Sequence changes in a minibinder against a Corynebacterium EndoU nuclease domain protein

Target, bacterial EndoU nuclease domain-containing protein from Corynebacterium: MPDPAVWGACPQDGAKDIGKVIRTWHGGPYGPPENQLGAGDITLKCGTENVGFRHIVNRHGPQWQTLADIEGRDWRDIADMALTKNITNPDQTAPQDGGKWCVSSEIYLVNKDSGEVVKTKRTRTILTDKHEVLTTFPTDDGCN

Starting minibinder design: QLRRRAEALGLSDEALQRIGRQILREHFKDPKPNFRARIVWAADVNGYPVYAFELRDLNDPSKPPRRGAILLVR

Folding the sequences together gives this model.
């Protein structure tokens, strides 16, 4: 059985470890100096049904697993690749209500043996004004 | 520097050019792509290489390049 790969574990009891950080990146700033989310450590926490890992698995787990099935791996591996790209090197960013920020990238899954692009998908990550991952999901739309 | 990092993670210049051509032909419907590809960022994400690239249209190099990321999968 694969270990909990790149992310720490979250208890099934949703009341426990809401603030537990299971992954960290350095990212930002996002936006111009007059309206930006500043540079800093960005965290993925276990969170709740509304923010963080528990939100992502509950709302978007099946979408990520569909992409991960191309590789035959756990959805968190693909989601972590997308999160890392979006947080550290997004190709689109935009502010959202409440001090949130959208960061996004077009992702091409390429079979390493054949060199063939087997899937194209844009991914979106929403960051809070507290430098926390609110959610992340594959989609066809960018931040604008 | 980024090119050496990309080669160390397993993406050669030849592979990047092939992938870029496929993207332009298939995703962007350009039947005769004339472009320059370059890696602008690369990372090893828990043993999974991720490459950010730009594809600059040499027929109109004043336009912003197309950007994206390559995730190598099985």
């Amino acid at each position: 059985m694969p270990d909990p790969a790149v992310w720490g574990a979250c208890p099934q009891d949703g009341a426990k470890d809401i603030g537990k950080v299971i992954r960290t990146w350095h990212g930002g700033p996002y936006g111009p100096p007059e309206n930006q989310l500043g540079a800093g450590d960005i965290t993925l926490k276990c969170g709740t049904e509304n923010v963080g890992f528990r939100h992502i698995v509950n709302r978007h787990g099946p979408q990520w697993q569909t992409l991960a099935d191309i590789e035959g791996r756990d959805w968190r591996d693909i989601a972590d690749m997308a999160l890392t790209k979006n947080i550290t090197n997004p190709d689109q960013t935009a502010p959202q209500d409440g001090g949130k920020w959208c960061v996004s990238s077009e992702i091409y899954l390429v079979n390493k043996d054949s060199g063939e692009v087997v899937k194209t998908k844009r991914t979106r990550t929403i960051l809070t004004d507290k430098h926390e991952v609110l959610t992340t999901f594959p989609t066809d739309d960018g931040c604008n | 520097q980024l090119r050496r990092r990309a080669e160390a993670l397993g993406l050669s210049d030849e592979a990047l050019q092939r992938i870029g051509r496929q993207i332009l032909r298939e995703h962007f419907k350009d039947p005769k792509p004339n472009f320059r590809a370059r890696i602008v960022w690369a990372a090893d994400v828990n043993g999974y290489p991720v490459y950010a690239f730009e594809l600059r249209d040499l027929n109109d190099p004043s336009k912003p390049p197309r950007r994206g990321a390559i995730l190598l999968v099985r």

Both the structures and the effects on binding described here are a prediction model's expectations, not measurements, and real binding may differ.

The first round tests Q22Y on helix 2 of the binder, and computed binding stays about level, so the starting design remains the best design so far. Q22 lies against the target's V117 and its side chain hydrogen-bonds to the backbone there. Y22 still covers V117 but loses that bond. Around it, the binder's Y48 gains contact with the target's D77, while the binder's V45 loses contact with D80. The wider aromatic surface may make up for the missing hydrogen bond.

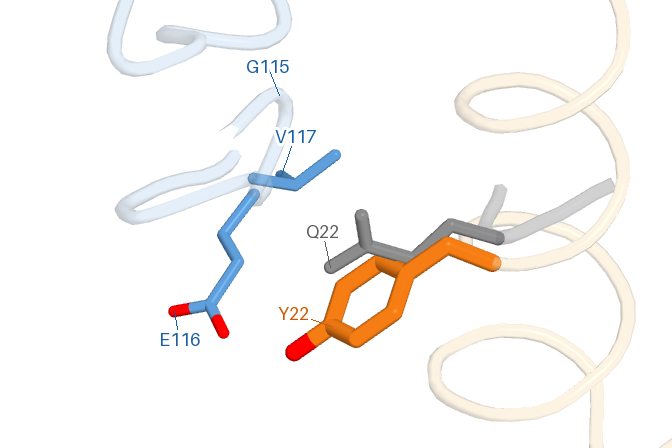
Close-up of Q22Y, with the old side chain in gray, the new one in orange and the target's G115, E116 and V117 in blue. Dashes in these pictures mark polar contacts in a single prediction; the discussion ignores those that don't recur across predictions.

The next round combines I19L/I23S on helix 2 with R74F at the binder's C-terminal end, and is predicted to diminish binding by a large margin; the starting design stays in place. L19 shifts from the target's V110 to V117. S23 still touches Y108 and adds a hydrogen bond to it, but offers much less greasy surface than I23. F74 still rests on E71, yet both hydrogen bonds of R74 are gone: one from its side chain to the backbone of E71, the other from its own backbone to N111. H27 also loses Y108. A likely contributor is the exchange of a positively charged side chain for a neutral one beside acidic E71, though the three mutations cannot be separated.

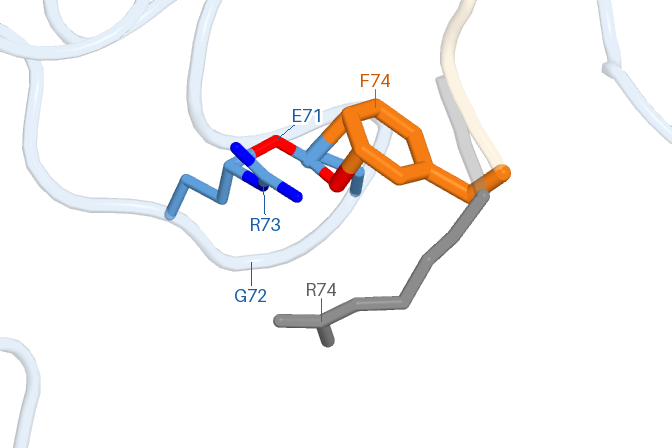
Close-up of R74F, with the target's E71, G72 and R73.

I19W is tested alone in the following round, and computed binding goes down, leaving the starting design as the best. I19 sits on helix 2 against the target's V110. W19 keeps that contact and even gains a side-chain hydrogen bond to the backbone of G115. On contacts alone this looks like an improvement, so they do not explain the drop. One possibility is that the large indole fits poorly in a space that suits isoleucine.

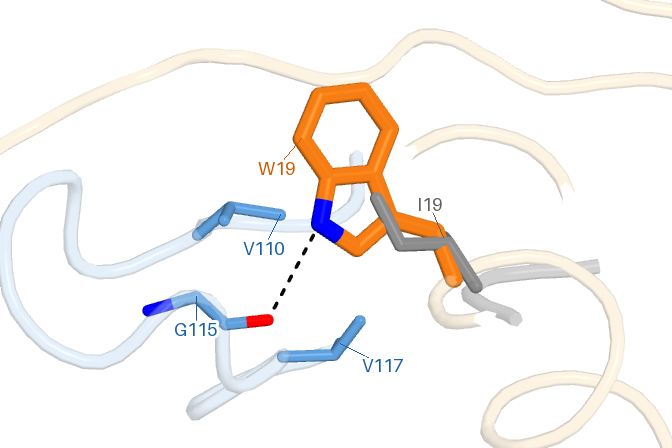
Close-up of I19W, with the target's V110, G115 and V117.

I19E/Y48T changes the same helix position together with one on strand 2, and is predicted to diminish binding greatly, so neither mutation is kept. E19 has no lasting contact with the target, where I19 had covered V110. T48 keeps the hydrogen bond to the target's R73 and the contact with M81, but no longer lies along R73 as Y48 does. Q22 loses its hydrogen bond to V117, and the backbone of R74 loses its bond to N111. A charged side chain is probably a poor partner for nonpolar V110, but the share due to each mutation is unknown.

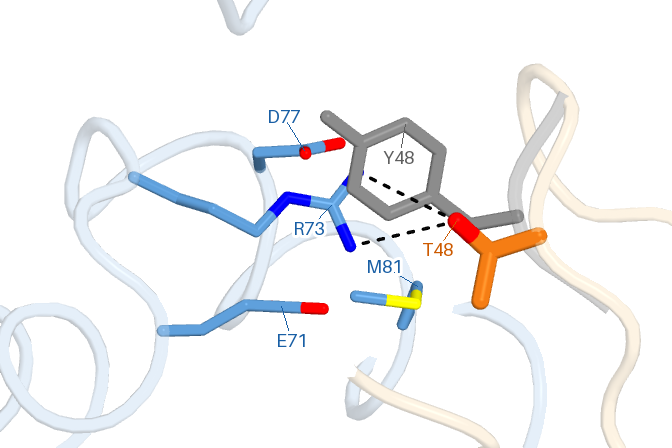
Close-up of Y48T, with the target's E71, R73, D77 and M81.

The triple mutation Q22V/Y48H/I70K touches helix 2, strand 2 and strand 3 in one round. Computed binding falls steeply, and the starting design is retained. Before the change, Q22 bonds to the backbone of V117, Y48 contacts R73 and M81 with a hydrogen bond to R73, and I70 covers V110. Afterwards the model places none of the three new side chains reliably, so there are no new contacts to interpret. It is reasonable to infer that a charged lysine suits the nonpolar V110 site badly, but the round does not show which mutation matters most.

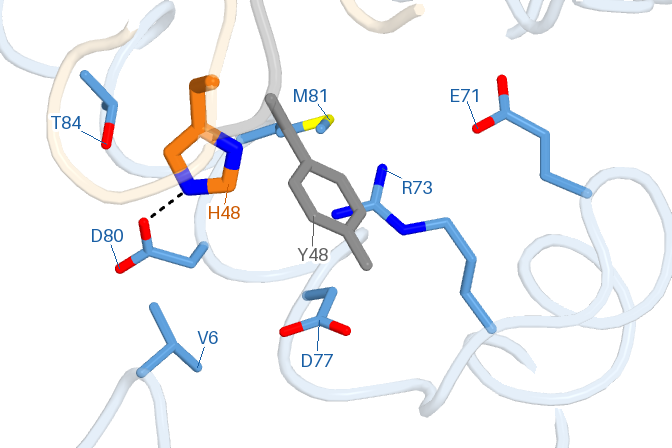
Close-up of Y48H, with the target's V6, E71, R73, D77, D80, M81 and T84.

A15M, a single mutation on helix 2, is predicted to boost binding, and the design carrying it becomes the best design so far. A15 has no lasting contact with the target. M15 reaches the target's K112 and G115, in the loop that follows the strand containing V110. Y48 also gains contact with D77. The longer, flexible, nonpolar side chain probably covers surface that alanine is too short to reach.

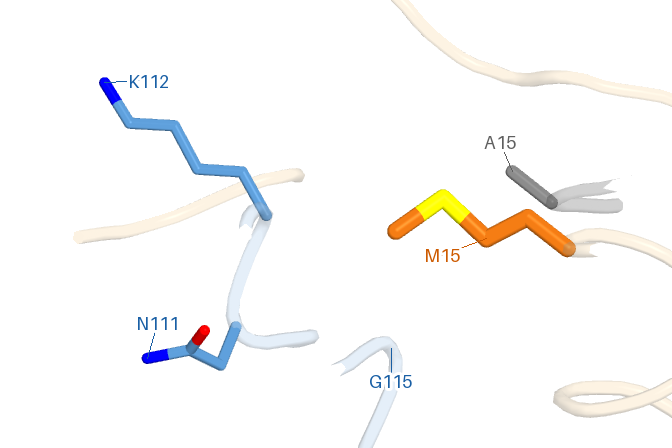
Close-up of A15M, with the target's N111, K112 and G115.

With M15 in place, H27Q/A52G pairs a helix 2 mutation with one on strand 2, and leaves computed binding essentially unchanged; the A15M design is kept. H27 lies against the target's Y108. Q27 keeps that contact and adds hydrogen bonds to Y108 and E106. Position 52 grazes K85 and N89 with either residue. The binder's W41 also gains contact with T84 and a hydrogen bond to T88. These additions bring no predicted benefit, and the contacts do not say why. Position 27 does at least appear to accept a polar, uncharged side chain.

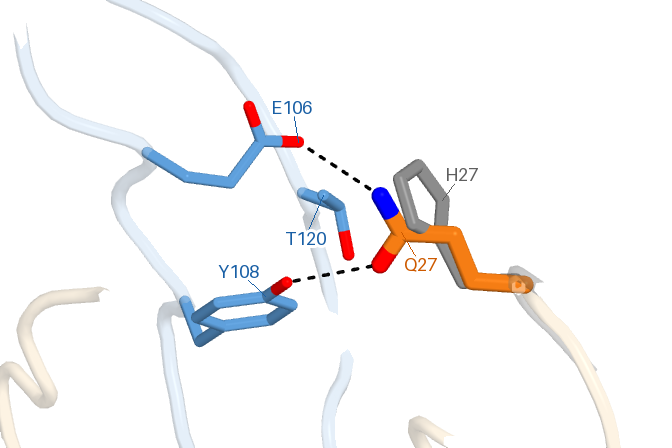
Close-up of H27Q, with the target's E106, Y108 and T120.

G68A/L71I alters two positions on strand 3, the binder strand that pairs with the target strand running through Y108 and V110. Computed binding drops sharply, and the A15M design stands. L71 fills a nonpolar patch of I78, M81 and L109. I71 touches M81 and I107 instead, while its backbone pairing with Y108 and V110 survives. A68 now presses on Y108, F53 loses that same tyrosine, and R67 loses D91. Even one extra methyl group at G68 may crowd this closely paired region, although L71I could equally be responsible.

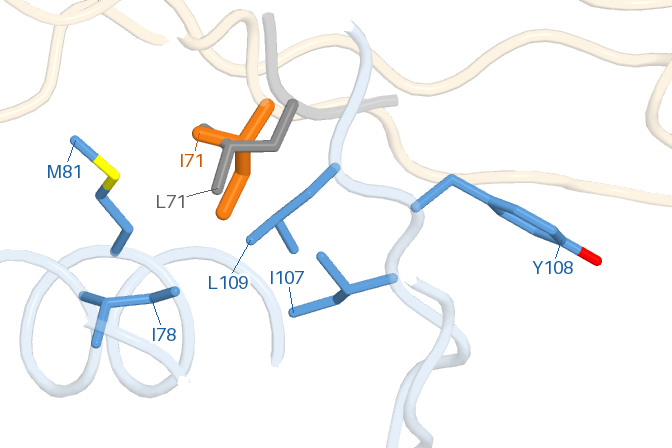
Close-up of L71I, with the target's I78, M81, I107, Y108 and L109.

R4E/A52G/L72M spreads its mutations over helix 1, strand 2 and strand 3, and the predicted effect is close to nil, so none is carried forward. Position 4 makes no lasting contact with the target before or after. M72 covers V110 and K112 just as L72 does, which fits the similar size and nonpolar character of the two side chains. W41 again gains contact with T84 and a hydrogen bond to T88, as it did in the other round containing A52G, and it now touches T88 as well. Y48 loses D77.

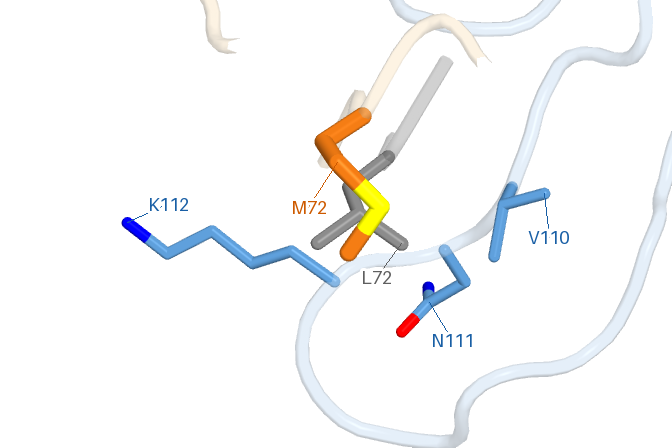
Close-up of L72M, with the target's V110, N111 and K112.

Y48N/A69L places one mutation on strand 2 and one on strand 3. Computed binding goes down, and the A15M design remains the reference. N48 hydrogen-bonds to R73 and still touches R73 and M81, but gives up the contacts Y48 has with D77 and I78. L69 keeps the backbone bonds to E106 and Y108 and reaches M81 and I107 as well as K85. Meanwhile W41 loses N89, V45 loses T84 and N46 loses V6. The bulkier leucine may push neighboring parts of the binder away, but the smaller N48 could also account for the drop.

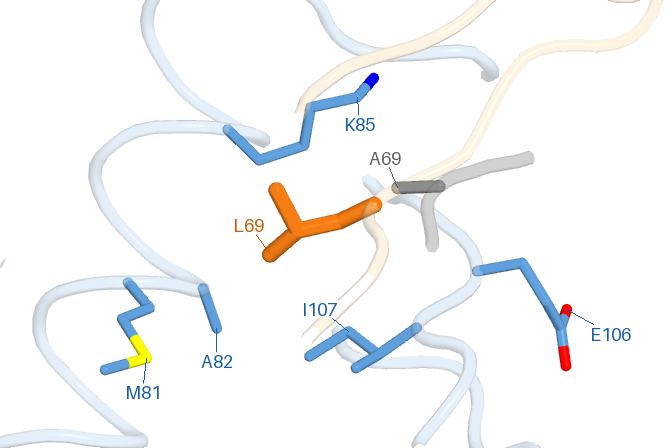
Close-up of A69L, with the target's M81, A82, K85, E106 and I107.

R74Y stands alone in its round and is predicted to diminish binding; R74 is retained. The backbone of R74 hydrogen-bonds to E71 and N111, and its side chain lies against E71. Y74 does little more than graze N111. R67 gains a hydrogen bond to the backbone of the target's P90, but V45 loses T84 and Y48 loses D77. Tyrosine has no positive charge to set against acidic E71, which may be part of the cost.

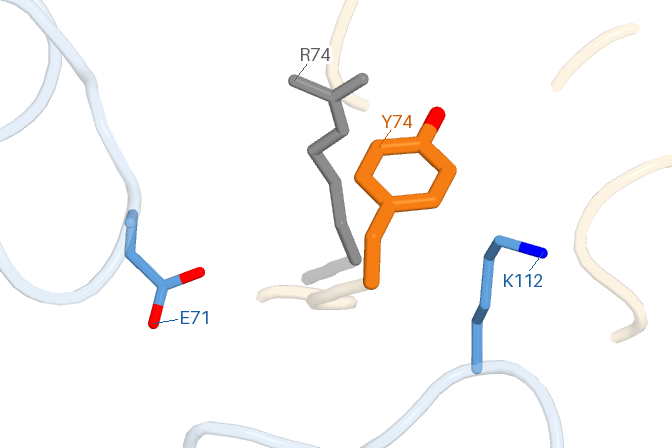
Close-up of R74Y, with the target's E71 and K112.

E26R/Y48R introduces two arginines, one on helix 2 and one on strand 2, and is predicted to boost binding; both are carried forward in the new best design so far. E26 has no lasting contact with the target, whereas R26 forms a salt bridge with E116. R48 gives up the contacts of Y48 with D77 and I78, keeps those with R73 and M81, and forms a salt bridge with E71, despite lying close to the like-charged R73. Q22 gains a hydrogen bond to the backbone of G115, and N46 loses V6. Pairing positive side chains with acidic target residues is a plausible reason for the gain, but the two arginines are not tested apart.

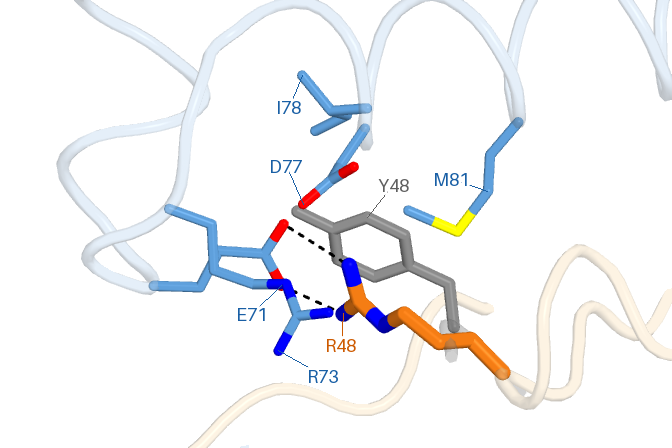
Close-up of Y48R, with the target's E71, R73, D77, I78 and M81.

H27D/R66H/L71F builds on that design with one mutation on helix 2 and two on strand 3. Computed binding goes up, and all three become part of the best design so far. D27 exchanges the contact of H27 with Y108 for a hydrogen bond to T120. H66 forms a hydrogen bond to Y108, where R66 had no lasting contact. F71 keeps the contacts of L71 with I78, M81, I107 and L109, adds A82, and preserves the backbone pairing with Y108 and V110. The larger aromatic ring probably fills the nonpolar patch more fully, but the gain belongs to the three mutations together.

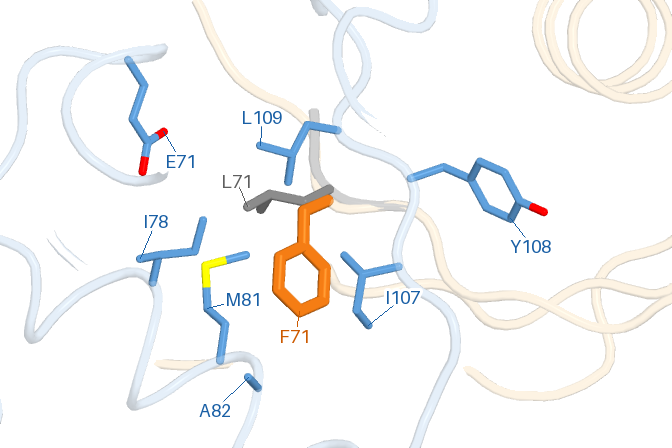
Close-up of L71F, with the target's E71, I78, M81, A82, I107, Y108 and L109.

N46Y changes a loop residue between strands 1 and 2 of the binder, and computed binding hardly moves, so N46 is kept. N46 hydrogen-bonds to the target's D80. Y46 loses that bond but lies against the target's V6 and R23. The new aromatic contacts may simply offset the lost polar one.

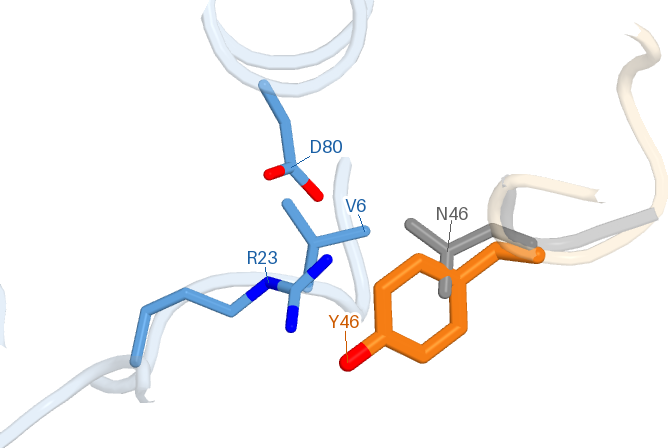
Close-up of N46Y, with the target's V6, R23 and D80.

I23M returns to the helix 2 position facing Y108, and is predicted to diminish binding; I23 stays. M23 still touches Y108, so the direct contact survives. The losses are nearby: R26 no longer hydrogen-bonds to the backbone of V117, a bond it makes in the current best design, and D27 loses its bond to T120. The longer, more flexible methionine may fit less neatly here than the compact isoleucine.

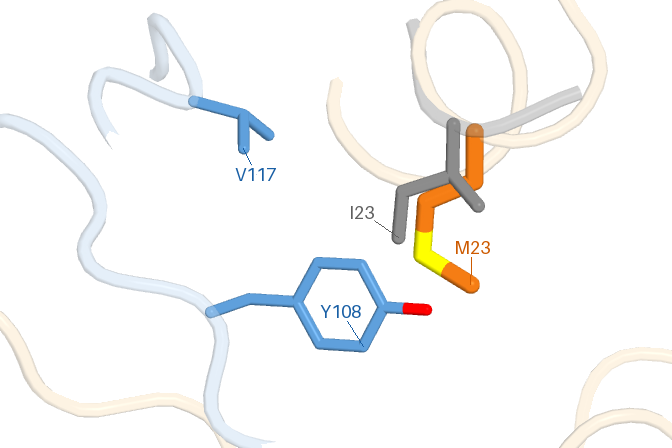
Close-up of I23M, with the target's Y108 and V117.

M15S replaces the methionine introduced earlier on helix 2, and computed binding is about the same, so the best design so far keeps M15. In this design M15 rests on G115, while S15 has no lasting contact. R18 also loses its contact with G115 and its hydrogen bond to the backbone of S114. The contacts do not explain why these losses cost so little. The benefit seen when M15 replaced alanine may depend on the rest of the sequence.

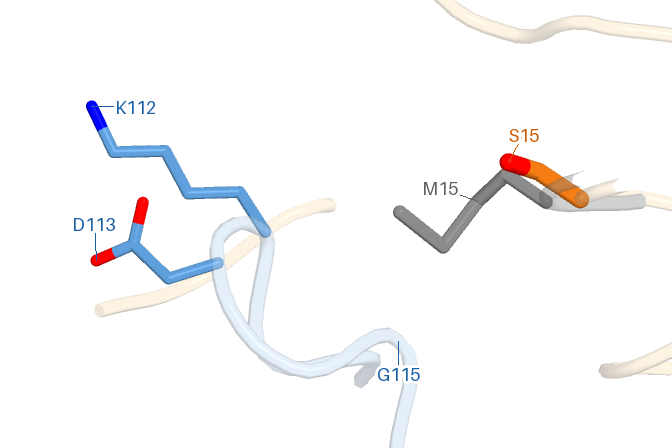
Close-up of M15S, with the target's K112, D113 and G115.

I23F/R26E alters two neighboring helix 2 positions, and computed binding falls by a large margin; neither mutation is kept. F23 merely brushes Y108, which I23 covers well. E26 has no lasting contact, so the hydrogen bond from R26 to the backbone of V117 disappears. Q22 also loses its bonds to the backbone of G115 and V117 and its contact with E116. I19 picks up Y108 and V117, which does not rescue the design. A negative charge at position 26 is probably unwelcome near the target's E116, though I23F may be just as costly.

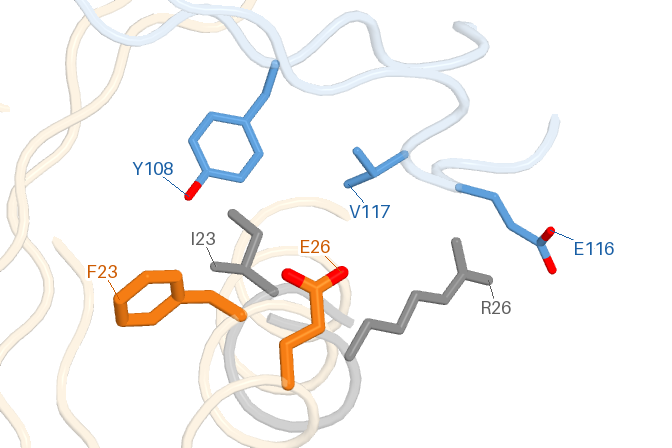
Close-up of I23F/R26E, with the target's Y108, E116 and V117.

I19F/F71L enlarges a side chain on helix 2 and restores the original leucine on strand 3. The pair is predicted to diminish binding, and I19 and F71 both remain. F19 touches Y108 and V117 as well as V110, more than I19 does. L71 keeps I78, M81 and L109 but loses A82 and I107. The hydrogen bonds from R26 to V117 and from D27 to T120 are also lost. Less filling of the nonpolar patch by leucine is one possible reason, but the round does not separate it from the effect of F19.

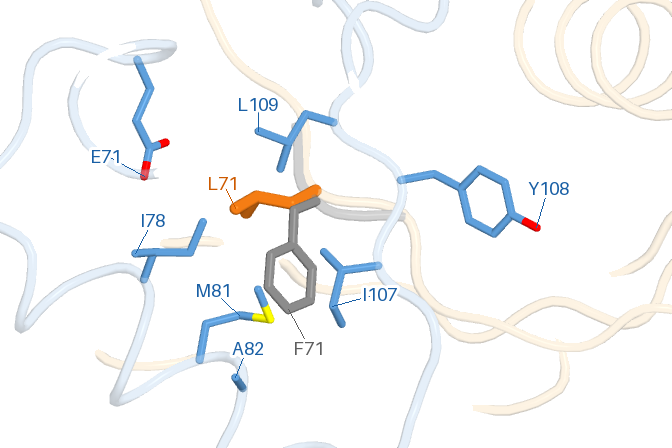
Close-up of F71L, with the target's E71, I78, M81, A82, I107, Y108 and L109.

The best design overall is therefore the one that carries A15M, E26R, H27D, Y48R, R66H and L71F, and its computed binding is far stronger than that of the starting design.

Best design: QLRRRAEALGLSDEMLQRIGRQILRRDFKDPKPNFRARIVWAADVNGRPVYAFELRDLNDPSKPPHRGAIFLVR

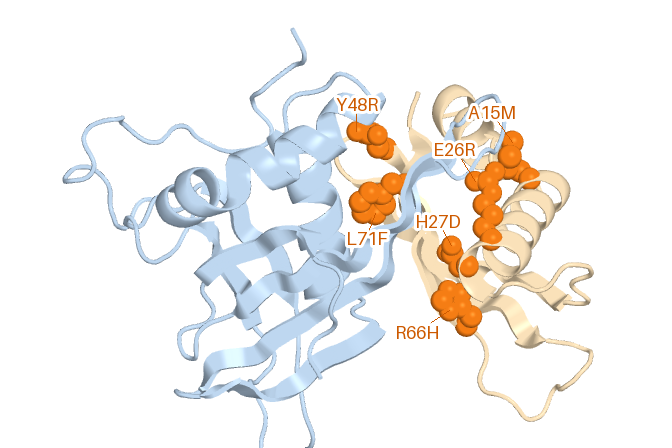
The whole final complex, with the target in pale blue, the binder in pale orange and the side chains that differ from the start as orange spheres.

Taken together, the predictions favor a binder that pairs one strand with the target's Y108–K112 strand and lays a helix across the same region. On the binder's strand 3, A69, F71 and V73 supply the backbone pairing. Position 71 calls for a large nonpolar side chain to fill the patch formed by I78, M81, A82, I107 and L109; phenylalanine appears in the best design, although it was never tested alone. G68 and A69 are best left small, with some doubt, since larger residues there were tried only alongside other mutations. Position 72 seems to accept either leucine or methionine against V110 and K112.

On helix 2, isoleucine is favored at positions 19 and 23, facing V110 and Y108. Tryptophan at 19 and methionine at 23 each lower computed binding on their own, and the other replacements do so in combinations. Extra contacts at position 19 are therefore no guarantee of a better design. Q22 offers hydrogen bonds to the backbone of G115 and V117, yet tyrosine was tolerated there in the starting design. Methionine at 15 helps early on but can later be replaced by serine at little predicted cost.

Charge needs to match its surroundings. Arginine at 48 can pair with the target's E71, and arginine at 26 can reach E116 or the backbone of V117, though their separate contributions are unresolved. R74 is worth keeping, since tyrosine alone in its place lowers computed binding. Aspartate at 27 and histidine at 66 add hydrogen bonds to T120 and Y108, but their benefit is known only in combination with F71. The main things to avoid are charged side chains against V110, a negative charge near E116, and bulk added where the two strands pair closely.